The target was beta-hydroxyacyl-ACP dehydratase from Gammaproteobacteria, possibly a single domain of it, and the binder was a nanobody. The site comprised one face of a helix, a neighboring strand and the surrounding loops. All structures and outcomes here came from computation, with nothing measured experimentally.

Target sequence: MDFRVPADHPSLPGHFPGRPVVPGVVLLDRVLEAIEAEGAPVGALRLPQAKFLRPLLPEETARIELQTQERRWRFRIFRGDELIASGEVAAE

Starting nanobody: EVQLVESGGGLVQPGRSLTLSCAASGFISSFNTVGWYRQAPGKQRELVAAIISGRLLYADSVKGRFTISRDNAKNSIYLQMNSLRPEDTALYYCAAGNPNSTSEYWGQGTQVTVSS

Here is the predicted structure of the unmutated complex.
């Protein structure tokens, strides 16, 4: 799954420029969206591991790769060929 | 401008409970993503619990012991921490943001120390 997060305008709600990088929870939101596209789990999810190795800037294209094993999803997020984040999500 | 202020940290014995609170100066209901992070000395910051666009997500090390909640009427985010262990010792931060934005707001943190 490819995605991109647009840059914020400095004068919009919140009064201020956010950070110039895409937050980790935004990356996780996209991972959860990709998992739901394969068959949505119900209930709370576990995050056994999440590593945020390099920042993703606004307007940069990222790509999510999932490896699904029953109730576990290993994810890797790339910018081009560079790994920027990785981890695992598990149901229940 | 949104400011987040954590409270409720302290020194407690193993096996006890604490409730962390995070008060927001703006409307917390305008954020789809809220969460708690922690950082122990010498370690990287890690996600503890989050509500991400309506989905609950917990670190494996805290599942079953910690519960995140939000109360939009009180403009607050909470972390109920039960059965505390020495390895839960860390500076705990709340954070809030939106999935279609790079804006993210952080508190200054509250210290939790679990020791005999």
């Amino acid at each position: 799954m490819d995605f991109r997060v647009p840059a914020d305008h400095p004068s919009l709600p919140g009064h201020f420029p956010g950070r110039p990088v895409v937050p980790g929870v935004v990356l996780l939101d996209r991972v959860l969206e990709a998992i739901e596209a394969e068959g949505a789990p119900v209930g709370a999810l576990r995050l056994p591991q999440a590593k945020f190795l390099r920042p993703l800037l606004p307007e940069e294209t990222a790509r999510i790769e999932l490896q699904t094993q029953e109730r576990r999803w290993r994810f890797r997020i790339f910018r081009g060929d560079e790994l920027i984040a990785s981890g695992e999500v598990a149901a229940e | 401008e949104v400011q987040l202020v954590e409270s409720g940290g302290g020194l407690v014995q193993p096996g006890r409970s604490l409730t962390l609170s995070c008060a927001a100066s703006g409307f917390i209901s305008s954020f789809n993503t809220v969460g708690w992070y922690r950082q122990a000395p010498g370690k990287q910051r890690e996600l503890v619990a989050a509500i991400i666009s309506g989905r609950l997500l917990y670190a494996d090390s805290v599942k079953g012991r910690f519960t995140i909640s939000r109360d939009n009427a009180k403009n607050s985010i909470y972390l109920q921490m039960n059965s505390l262990r020495p390895e839960d010792t860390a500076l705990y931060y709340c954070a809030a943001g939106n999935p279609n934005s790079t804006s993210e707001y952080w508190g200054q943190g509250t210290q939790v120390t679990v020791s005999s």

Numbering is sequential along each chain, rather than by an antibody scheme. In the starting model, the binder's CDR2 paired backbone to backbone with target L45 and L47 and met the helix at target D29, L32 and E36. CDR3 reached target D8, P23 and R30, while CDR1 touched target V25. Each design mutated the parent sequence, meaning the best binder up to that point, and was compared with it.

## Design 1: E104I

E104I was predicted to be strongly damaging. The CDR3 glutamate had rested against target P23, whereas the isoleucine variant could not be placed reliably. That contact alone did not explain so large a loss.

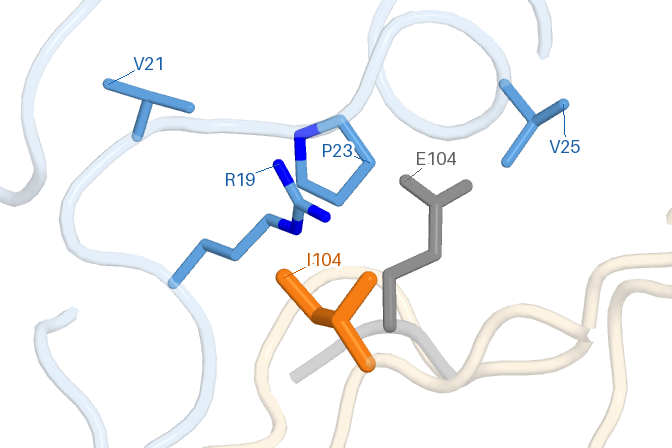
E104I is overlaid on the parent's pose near target R19, V21, P23 and V25, with the old side chain gray, the new one orange and target residues blue. In every panel, a dashed line is a polar contact in that particular model; the text counts only contacts that most of the models share.

## Design 2: I52F/E104M

I52F/E104M ranked far worse. Binder I52 in CDR2 had lain against target D29 and L32, and binder E104 against target P23, but no dependable complex emerged after mutation. Phenylalanine may have crowded the helix, although either mutation could have been responsible.

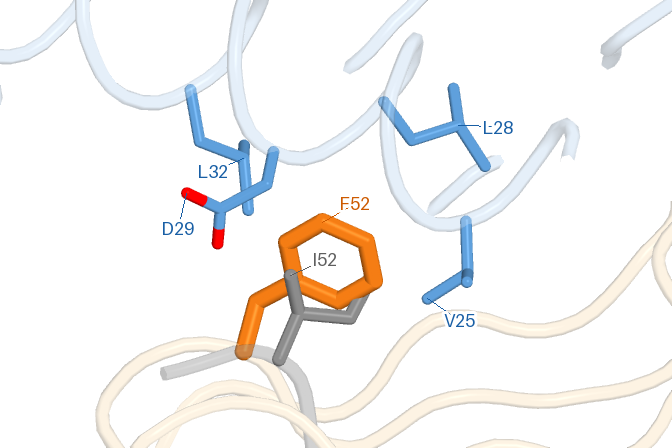
I52F is shown beside target V25, L28, D29 and L32.

## Design 3: L57V

L57V was predicted to be neutral and was not kept. The CDR2 leucine contacted target L45 and L47, while valine retained only the latter. A somewhat smaller aliphatic side chain apparently sufficed.

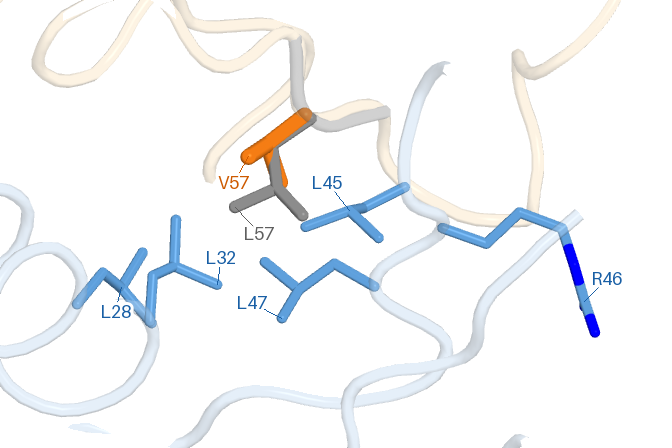
L57V appears among target L28, L32, L45, R46 and L47.

## Design 4: L57F

With L57F, predicted affinity fell sharply. Leucine's fit against target L45 and L47 gave way to an uncertain binding mode. Since valine was tolerated, the likely problem was the ring's size or shape.

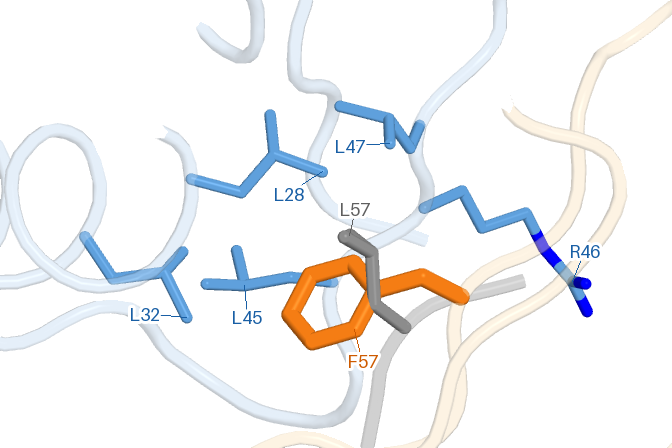
L57F is drawn with target L28, L32, L45 and L47.

## Design 5: R55T/Y105Q

R55T/Y105Q was computed to be unfavorable. Binder R55 in CDR2 had formed salt bridges with target D29 and E36, while binder Y105 in CDR3 had no consistent contact. The variant had no reliable placement. Losing a positive charge beside the acidic helix was a plausible cause, but was not tested alone.

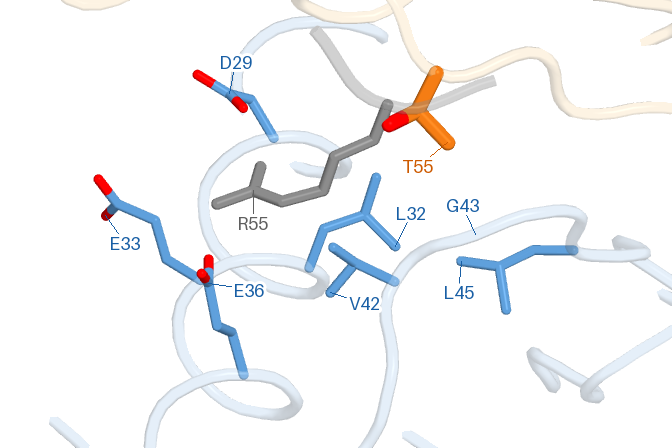
R55T is shown with target D29, L32, E33 and E36.

## Design 6: L56A

L56A was predicted to be deleterious. This CDR2 leucine had touched target A44 and shared a backbone hydrogen bond with target L45; with alanine, the complex was poorly defined. Alanine can make the same backbone bond, so the larger side chain probably helped support the pairing.

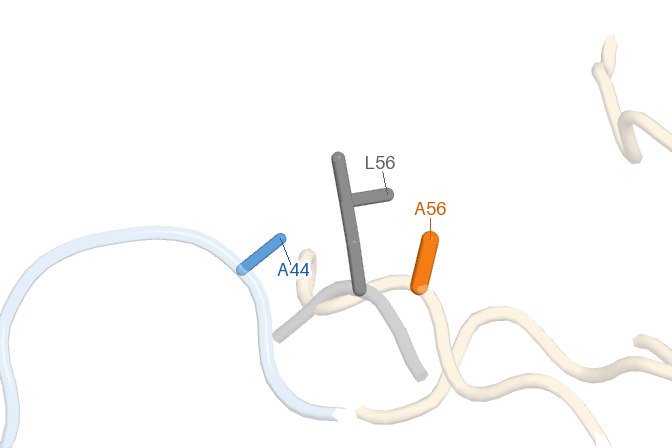
L56A appears next to target A44.

## Design 7: E104D

E104D ranked worse. Glutamate had contacted target P23, and the aspartate variant settled into no trustworthy pose. Together with E104I, this suggested that both reach and charge mattered here.

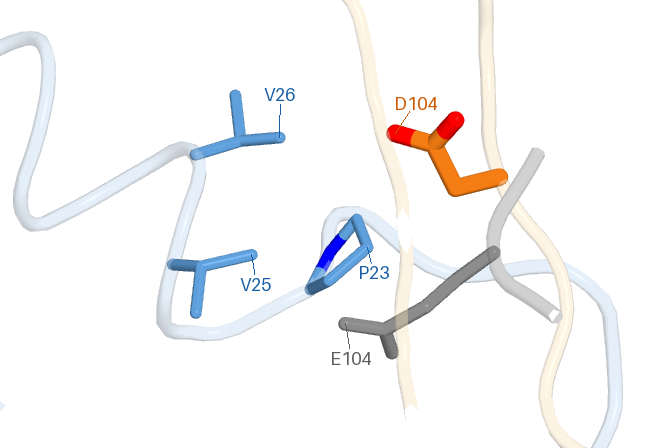
E104D is drawn near target P23, V25 and V26.

## Design 8: R55K/T102W

Predicted affinity fell with R55K/T102W. Binder T102 in CDR3 had hydrogen-bonded to target D8 and R19 and nestled among target V21, V22, P23 and P58. The variant's placement was uncertain, and the bulk of tryptophan could not be separated from possible changes to the salt bridges of binder R55.

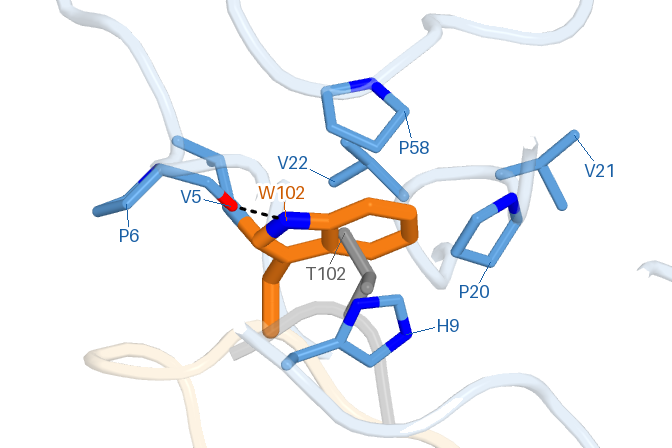
T102W is shown among target V5, P6, V21, V22 and P58.

## Design 9: P99S

P99S was predicted to be strongly beneficial and became the parent sequence. Serine preserved the CDR3 proline's contact with target D29 and its backbone hydrogen bond to target R30, while adding a hydrogen bond to D29. Offering a hydroxyl to that carboxylate may explain the gain, as may a freer backbone. Binder N100 lost its hydrogen bond to target R30.

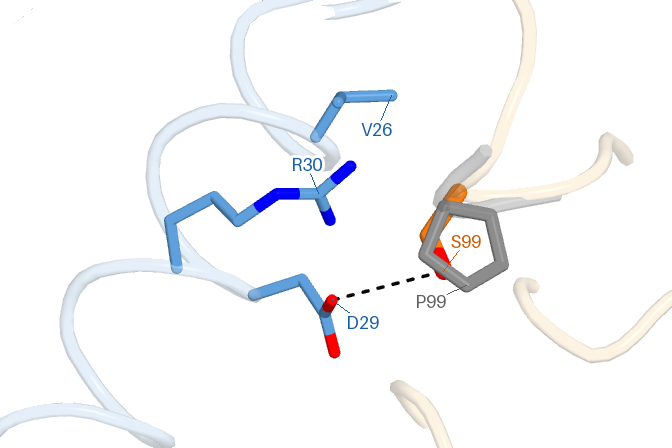
P99S appears beside target V26, D29 and R30.

## Design 10: T102F

T102F was computed to be unfavorable. Phenylalanine kept threonine's contacts with target V22 and P58 but traded target P23 for V5 and P6. Elsewhere, binder I52 gained target L28 and binder S99 gained target V26. Despite these additions, the target's loops seemed to suit a compact residue better.

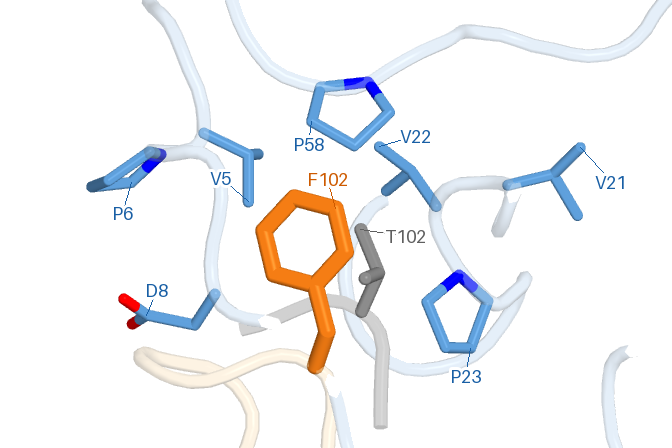
T102F is drawn with target V5, P6, V22, P23 and P58.

## Design 11: L57S

L57S was predicted to be severely deleterious. Leucine had leaned on target L45 and L47, whereas serine left the binder without a clear orientation. A small polar group was presumably a poor match for this hydrophobic patch.

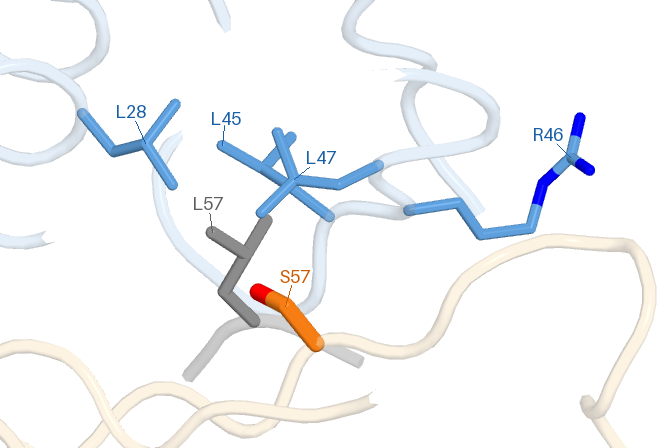
L57S is shown near target L28, L45, R46 and L47.

## Design 12: R55K/S103G

R55K/S103G ranked worse. Lysine kept the salt bridge to target E36 but lost the one to target D29. In CDR3, binder S103 had no persistent contact in this parent, and glycine only grazed target D8 and S11. Arginine's broader charged group may better span both acids, though glycine's flexibility could also have contributed.

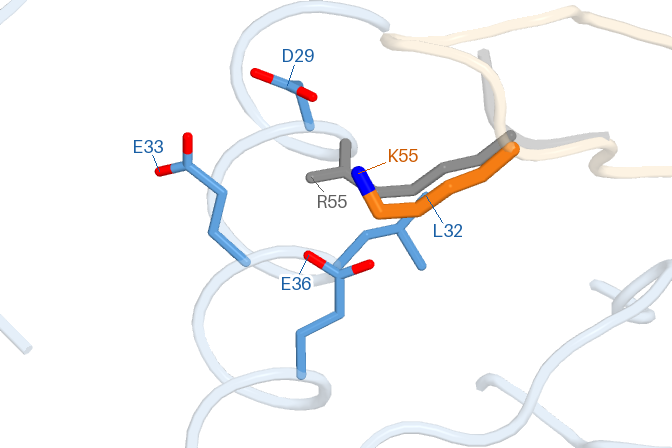
R55K appears alongside target D29, L32, E33 and E36.

## Design 13: N98R/S103T

Predicted affinity rose with N98R/S103T, and both mutations entered the parent sequence. Binder position 98 in CDR3 only brushed target V26 before and after. Binder T103 made backbone and side-chain hydrogen bonds to target D8, which serine had made at the start but no longer held after P99S. Threonine's branching may have steadied the loop, but neither mutation was tested alone.

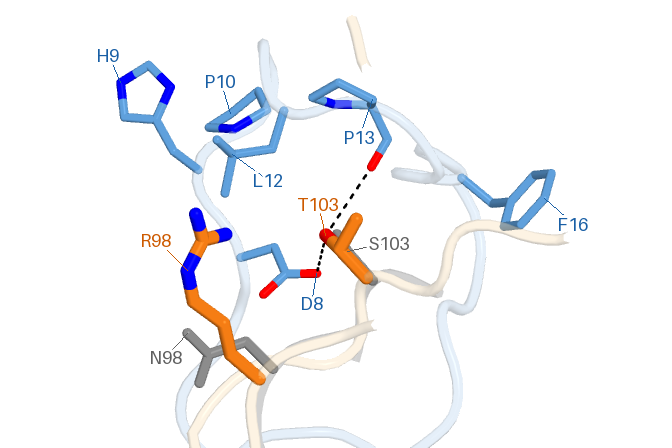
N98R/S103T is shown with target D8, H9, P10, L12, P13 and F16.

## Design 14: S101F

S101F was computed to be highly unfavorable. The CDR3 serine's hydrogen bond to target D8 was replaced by packing against target P6, D8 and L12, and binder Y105 gained a hydrogen bond to the backbone of target G14. Covering a carboxylate with a nonpolar ring while removing its partner probably outweighed these additions.

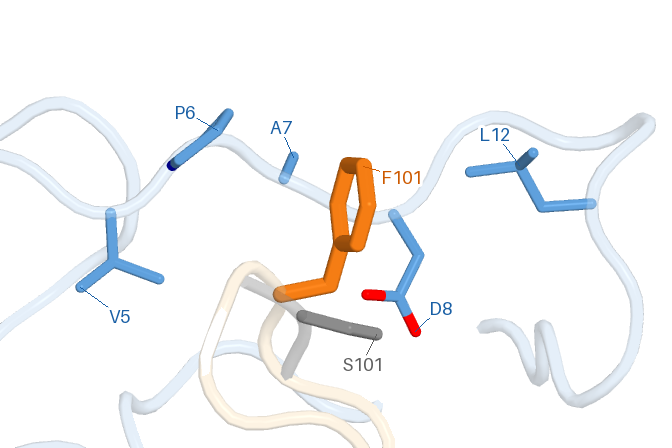
S101F is drawn beside target P6, D8 and L12.

## Design 15: T33I

T33I was predicted to be advantageous and was carried forward. The CDR1 threonine only skimmed target V25 in the parent, whereas isoleucine packed against target V25 and V26, plausibly a better match for these nonpolar residues. Binder N100 also regained its hydrogen bond to target R30, while binder S99 lost its packing against target D29.

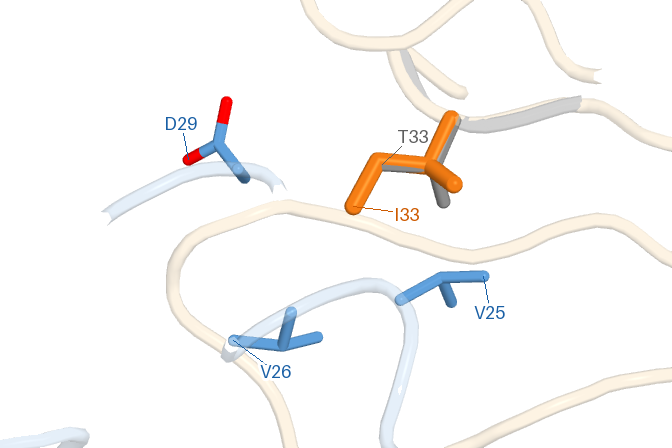
T33I appears with target V25, V26 and D29.

## Design 16: L57V/T103H

L57V/T103H ranked about level with the parent sequence and was not adopted. Leucine's packing against target L45, R46 and L47 dwindled to glancing contacts, and histidine lost threonine's hydrogen bonds to target D8. Binder I52 gained target L28, but the contacts did not clearly explain why the losses cost so little.

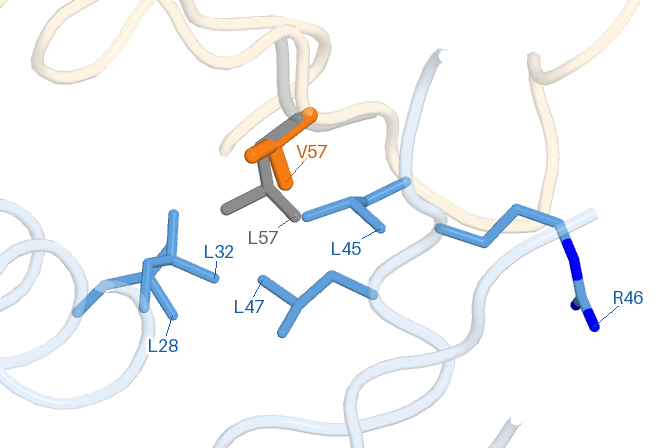
L57V is shown among target L28, L32, L45, R46 and L47.

## Design 17: T102P

T102P was predicted to be tolerated, with no clear gain, and the parent sequence stood. Proline touched target D8 and P58 but gave up threonine's hydrogen bonds to D8 and its packing against target V21, V22 and P23. Binder T103 also lost its backbone bond to target D8. Compactness may therefore have mattered more here than hydrogen bonding.

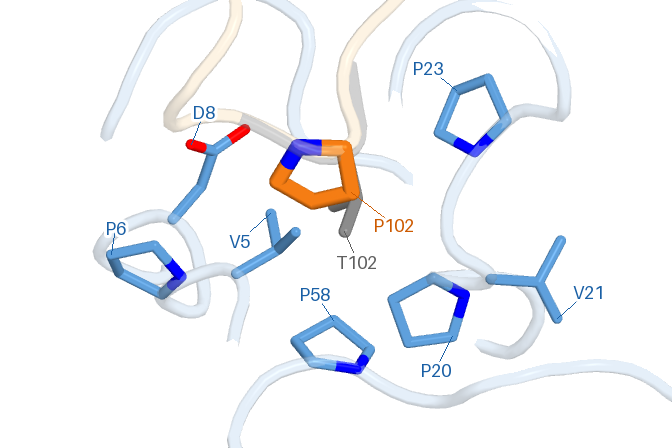
T102P is drawn near target D8, V21, P23 and P58.

## The resulting nanobody

The best overall was design 15, carrying T33I/N98R/P99S/S103T. It ranked far better than the starting nanobody, and its interface was predicted with confidence.

Final sequence: EVQLVESGGGLVQPGRSLTLSCAASGFISSFNIVGWYRQAPGKQRELVAAIISGRLLYADSVKGRFTISRDNAKNSIYLQMNSLRPEDTALYYCAAGRSNSTTEYWGQGTQVTVSS

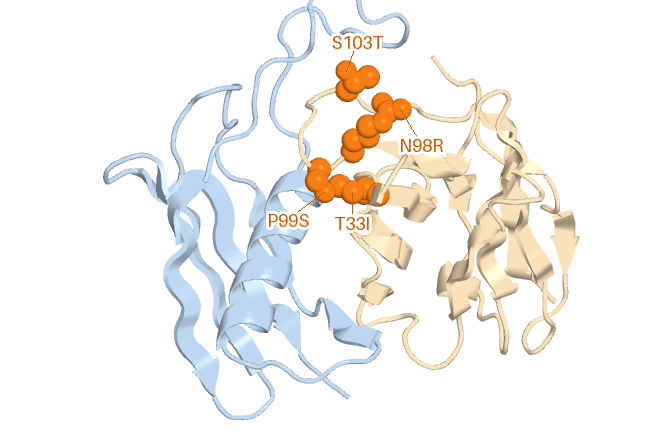
The final complex shows the target in pale blue and the binder in pale orange, with the T33I/N98R/P99S/S103T side chains as orange spheres.

Along the target strand, the predictions favored backbone pairing through binder L56 and Y58, with leucine over alanine at 56 and leucine or valine at 57. Binder D60 and K63 added salt bridges to target R46 and E92, though neither was varied. At the helix, the predictions favored a hydrophobic binder I33 against target V25 and V26, and a small hydrogen-bond donor, binder S99, at target D29. Binder I52 and R55 also appeared worth keeping, although both were changed only in paired mutations.

At the target's loops, the predictions favored binder S101 as a partner for target D8, a compact residue at binder 102 and glutamate at binder 104, while the hydrogen bonds from binder T102 and T103 seemed dispensable. They argued against aromatic rings at binder 57, 101 and 102, serine at 57, and a shorter or nonpolar side chain at 104.